The target is a lipocalin-like domain-containing protein from Psychroflexus.

Target sequence: MSCGSSKLIKETEKSFNGEWILKEVTYPDSSGFFDVTLFQTASAACFESSLWKFVANNNRGTVNIYNTDCVTQAHNLVWSVEESSSTSYAYNVILKMGKDEKASKMKEGSRLQIKKISESLMIWDLNVQFQSQPMIVRLNFERN

Starting minibinder: MNEEPKITNLDGGSFELQDSDGDSYQINKDDPEDSVEYYDEESFKRLKRLYKRLKKQGKNNPEIKEQLKILKKLIKALEKKFEQ

All structures and effects come from comparing computer predictions, and none is measured.

Against the target, the binder mutations L10→S + S24→L make for a far worse predicted binder. L10 only grazes target T62 and N76, while S24 forms a backbone hydrogen bond with target N57. The variant has no reliable bound structure, so neither mutation can be singled out. The starting binder remains the working design.

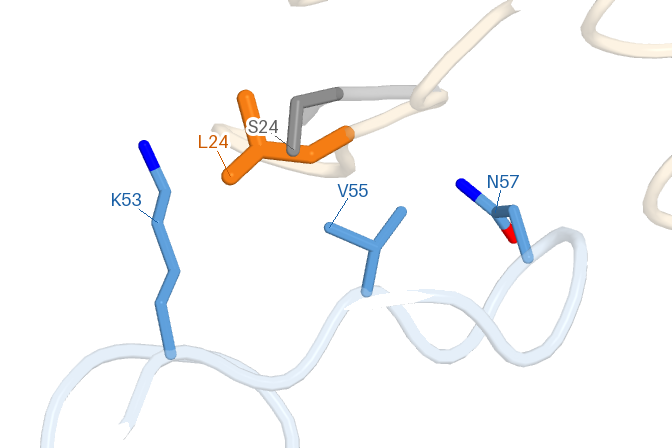
S24→L beside target K53, V55 and N57, with the old side chain gray, the new one orange and target residues blue. These views use one predicted model apiece and draw its polar contacts as dashes; the text counts only contacts that most of the models share.

Y25→Q + R46→Q — predicted call: far worse. Binder Y25, on the third strand, rests against target N57 and N58, and R46 hydrogen-bonds to N57 from the binder's second helix. The variant cannot be placed with confidence, perhaps because that target loop loses an aromatic surface and a polar partner together.

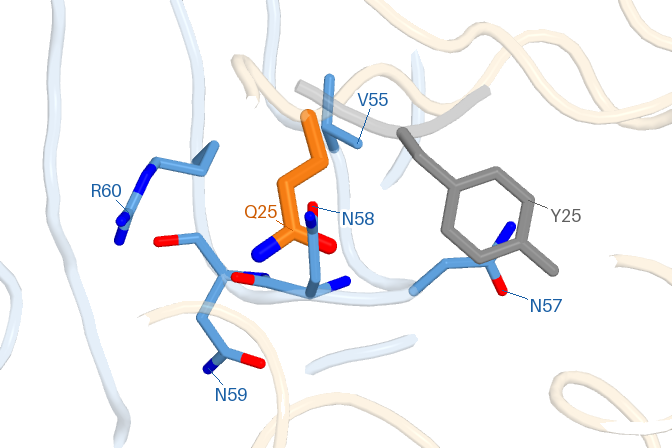
Y25→Q, laid onto the earlier design's pose, near target N57 and N58.

There is reason to expect that G13→A + D23→T + Y38→D makes binding much weaker. G13 and D23 contribute little contact, but Y38 lies against target N59, S80, A103 and M106 and has a backbone hydrogen bond with target K10. Replacing its broad ring with a short, charged group may be why no dependable complex emerges.

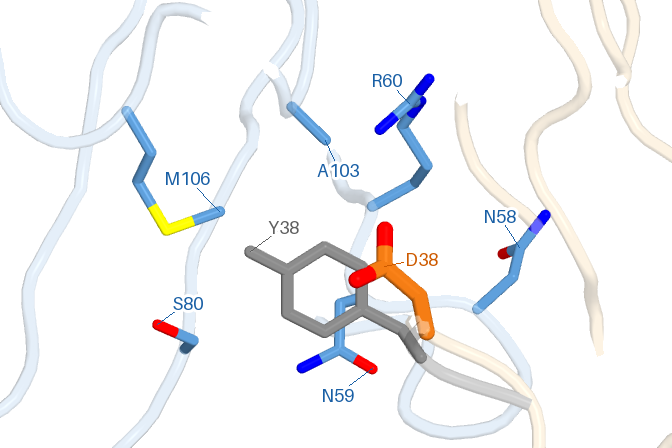
Y38→D, laid onto the earlier design's pose, among target N59, S80, A103 and M106.

Within the binding region, L10→R + D34→Y is predicted to strongly disfavor binding. D34, in the first helix, forms a salt bridge with target R60 and hydrogen-bonds to the target backbone at A103 and S104. A bulky, neutral tyrosine probably cannot reproduce this, although the variant's position is uncertain and R10 may contribute.

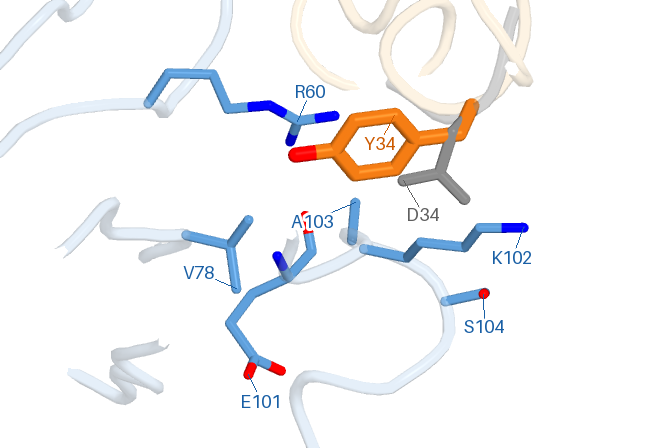
D34→Y, laid onto the earlier design's pose, near target R60, K102, A103 and S104.

Per the predictions, D11→I + Y39→F + S43→Q appears to compromise binding severely. I11 touches target A74 but loses the backbone hydrogen bond to target N76. F39 still meets target N58 but lacks the hydroxyl to bond with it, while Q43 gains a bond to the backbone of target N57. Binder D23, D34 and S35 also gain hydrogen bonds, but D34 loses its bond to target A103 and R46 its bond to N57. The gains apparently do not offset the losses.

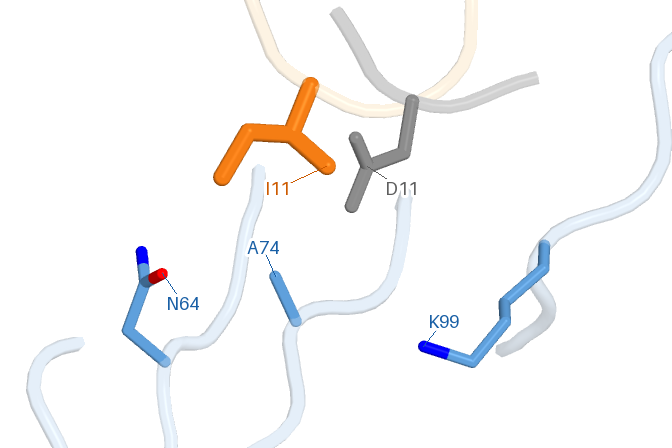
D11→I beside target N64, A74 and K99.

For S24→Y + Y25→L + Y38→D, the model expects binding to fall sharply. The mutations alter the strand beside target N57 and N58 and again remove the ring facing target A103 and M106. No credible pose results. Aspartate at binder position 38 is a recurring suspect, though not an isolated cause.

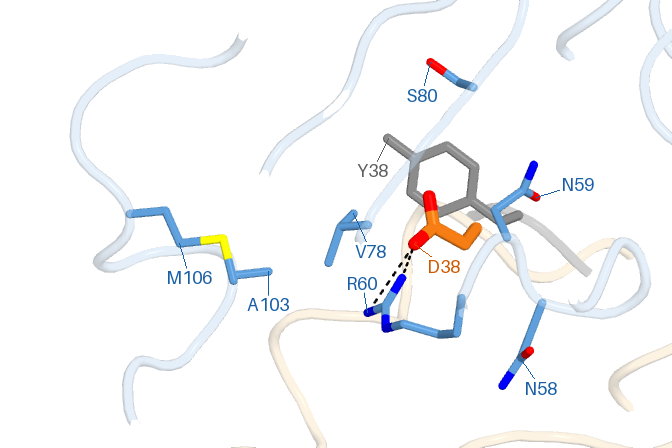
Y38→D among target N59, S80, A103 and M106.

Against the target, Y39→Q + D40→Q makes for a worse binder in the model. Q39 only brushes target N57 and N58, giving up the tyrosine's packing and hydrogen bond with N58. Q40 settles against target K10, while binder D34 loses its hold on target A103. The new contact seems a poor exchange for those surrendered.

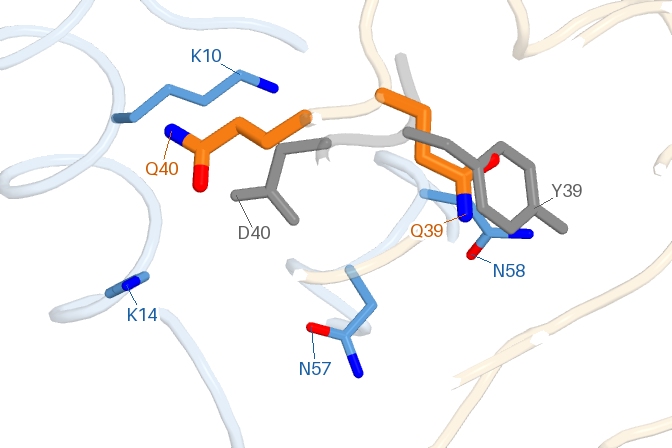
Y39→Q + D40→Q near target K10, K14, N57 and N58.

G12→Y + D34→Y — computed call: far worse. G12 sits in a loop that skims target K99, where a large ring may be hard to accommodate. The carboxylate paired with target R60 is also removed again, a plausible cause, but the modelled complex is too uncertain to confirm it.

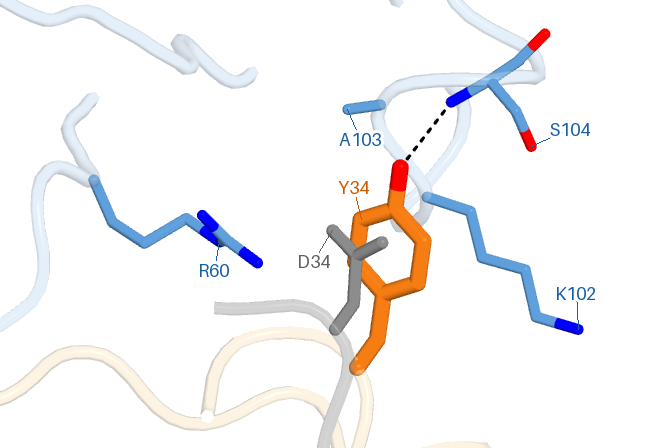
D34→Y beside target R60, K102, A103 and S104.

There is reason to expect that L10→Y + D23→V makes binding much weaker. L10 has only glancing contact with target T62 and N76, as D23 does with target N57. The variant finds no convincing placement, which these slight contacts do not explain. The working design is still the starting sequence.

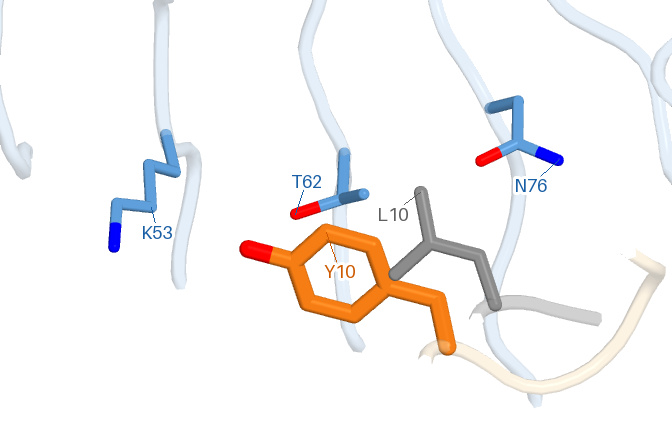
L10→Y near target K53, T62 and N76.

Within the binding region, S14→M + S24→Q is predicted to favor binding. S14 hardly reaches target N76, whereas M14 lies against target R60. Q24 keeps the backbone bond to target N57 and adds packing with target V55 and a hydrogen bond to target K53. Binder D34 loses contact with target A103, whose backbone now bonds to binder Y38. The longer side chains probably reach surface that serine cannot, and both enter the working design.

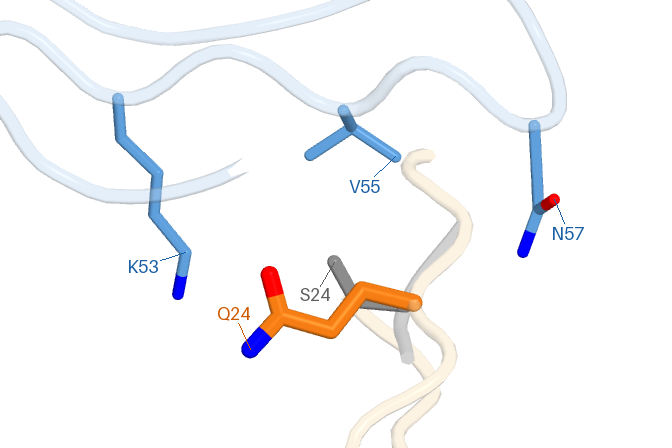
S24→Q beside target K53, V55 and N57.

Per the predictions, S35→I + Y38→N + Y39→F appears to compromise binding severely. The mutations remove the hydroxyls of S35 and Y39, which hydrogen-bond to target R60 and N58 respectively, along with the ring covering target N59, S80 and A103. These combined losses may explain the lack of a reliable complex, and the mutations are dropped.

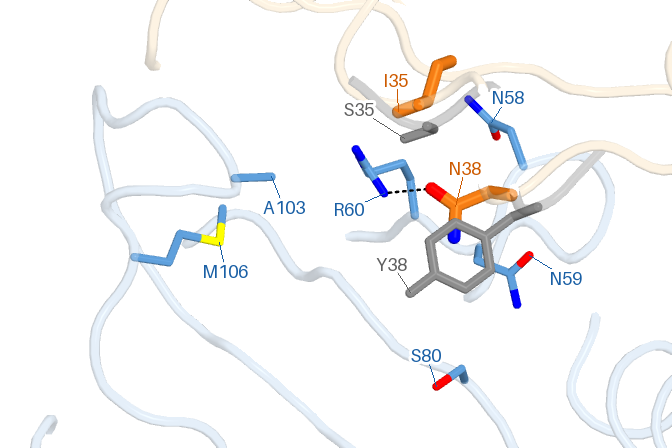
S35→I + Y38→N near target N58, N59, R60 and A103.

For G12→W + Y25→H + Q26→N, the model expects binding to fall steeply. Y25 rests on target N57 and N58, while Q26 lies across target V55, R60 and G61, bonding to N58 and the G61 backbone. Smaller polar replacements may cover this patch poorly, but without a trustworthy pose the bulky W12 cannot be excluded.

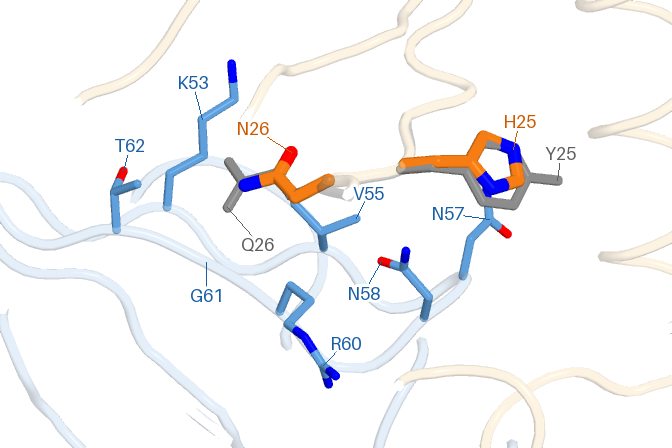
Y25→H + Q26→N beside target V55, N57, N58, R60 and G61.

Against the target, E16→K + Q24→I + S43→N makes for a far worse predicted binder. E16 forms a salt bridge with target K53, Q24 hydrogen-bonds to the same lysine, and S43 touches target N57. The new contacts are unresolved, but K16 would probably repel K53, and an isoleucine side chain cannot hydrogen-bond.

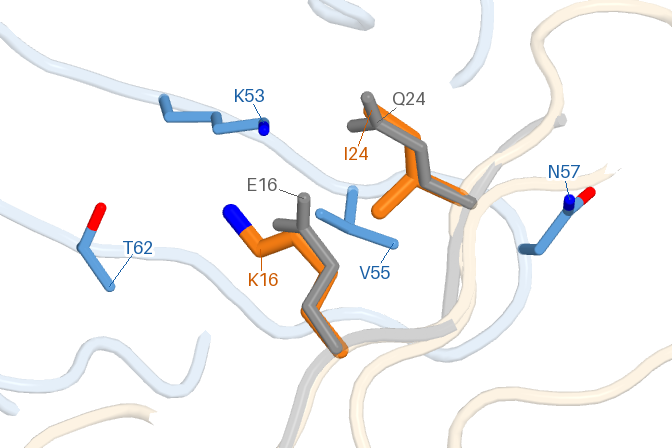
E16→K + Q24→I, laid onto the earlier design's pose, near target K53, V55 and N57.

L10→A + E16→L — predicted call: far worse. L10 only grazes target T62, so the likelier cause is the loss of the acid paired with target K53. The variant has no well-defined placement, hinting that removing this charge may be costly even without reversing it.

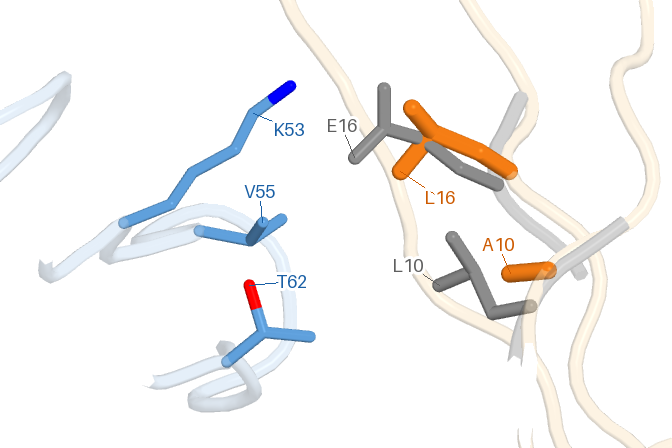
L10→A + E16→L near target K53, V55 and T62.

There is reason to expect that D23→E + Q26→I + N28→D makes binding stronger. The longer E23 hydrogen-bonds to target N57, and D28 forms a salt bridge with target K102. I26 retains the packing on target V55, R60 and G61 and the backbone bond to target N58, but gives up the bond to G61. Binder D34 regains contacts with target K102 and A103, while Q24 loses its bond to target K53. Better reach and charge pairing may outweigh these losses, and all three mutations join the working design.

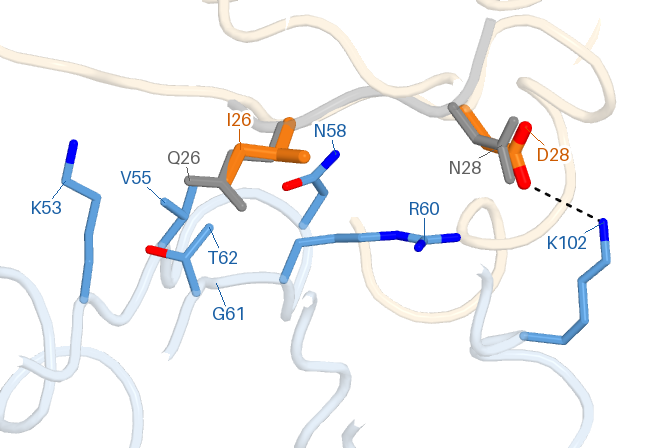
Q26→I + N28→D beside target V55, R60, G61 and K102.

Within the binding region, G13→N + Y25→F is computed to favor binding. N13 makes a backbone hydrogen bond with target D100, where glycine had no lasting contact. F25 stays against target N57 and N58, suggesting that the ring matters more than the hydroxyl. A salt bridge between binder D40 and target K14 is lost. Both mutations are kept, although their separate effects are unknown.

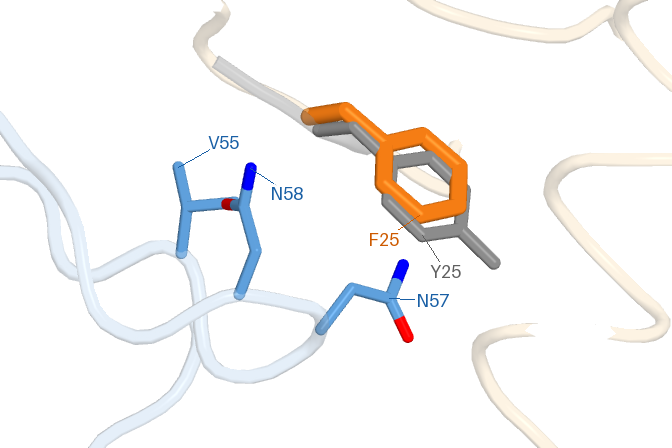
Y25→F beside target V55, N57 and N58.

The best design overall carries G13→N + S14→M + D23→E + S24→Q + Y25→F + Q26→I + N28→D. Its interface is confidently modelled, and it is predicted to bind far better than the start.

Final sequence: MNEEPKITNLDGNMFELQDSDGEQFIIDKDDPEDSVEYYDEESFKRLKRLYKRLKKQGKNNPEIKEQLKILKKLIKALEKKFEQ

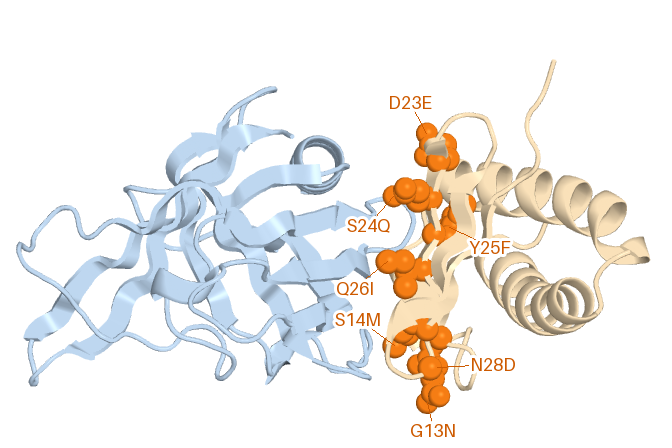
The whole final complex, with the target pale blue, the binder pale orange and side chains that differ from the start as orange spheres.

The predictions favor a binder whose third strand makes backbone hydrogen bonds with target N57 and N58. Along it they prefer a long acid at position 23, glutamine at 24, a six-membered aromatic ring at 25 and a side chain such as isoleucine at 26 to cover target V55, R60 and G61. They also favor acids opposite the target's basic residues: binder E16 for K53, D34 for R60, and D28 and D31 for K102. Tyrosine suits binder position 38, against target N59, A103 and M106, and position 39, against target N58. Binder D11, N13 and M14 extend the interface to target N76, D100 and R60.

The predictions argue against removing the acids at binder positions 16 and 34, replacing the tyrosines at 38 and 39, or putting hydrophobic side chains at 23 and 24. Every design that replaces binder L10 or G12 also fares poorly, despite their slight contacts. Because the mutations always come in combination, each single-position preference remains an inference.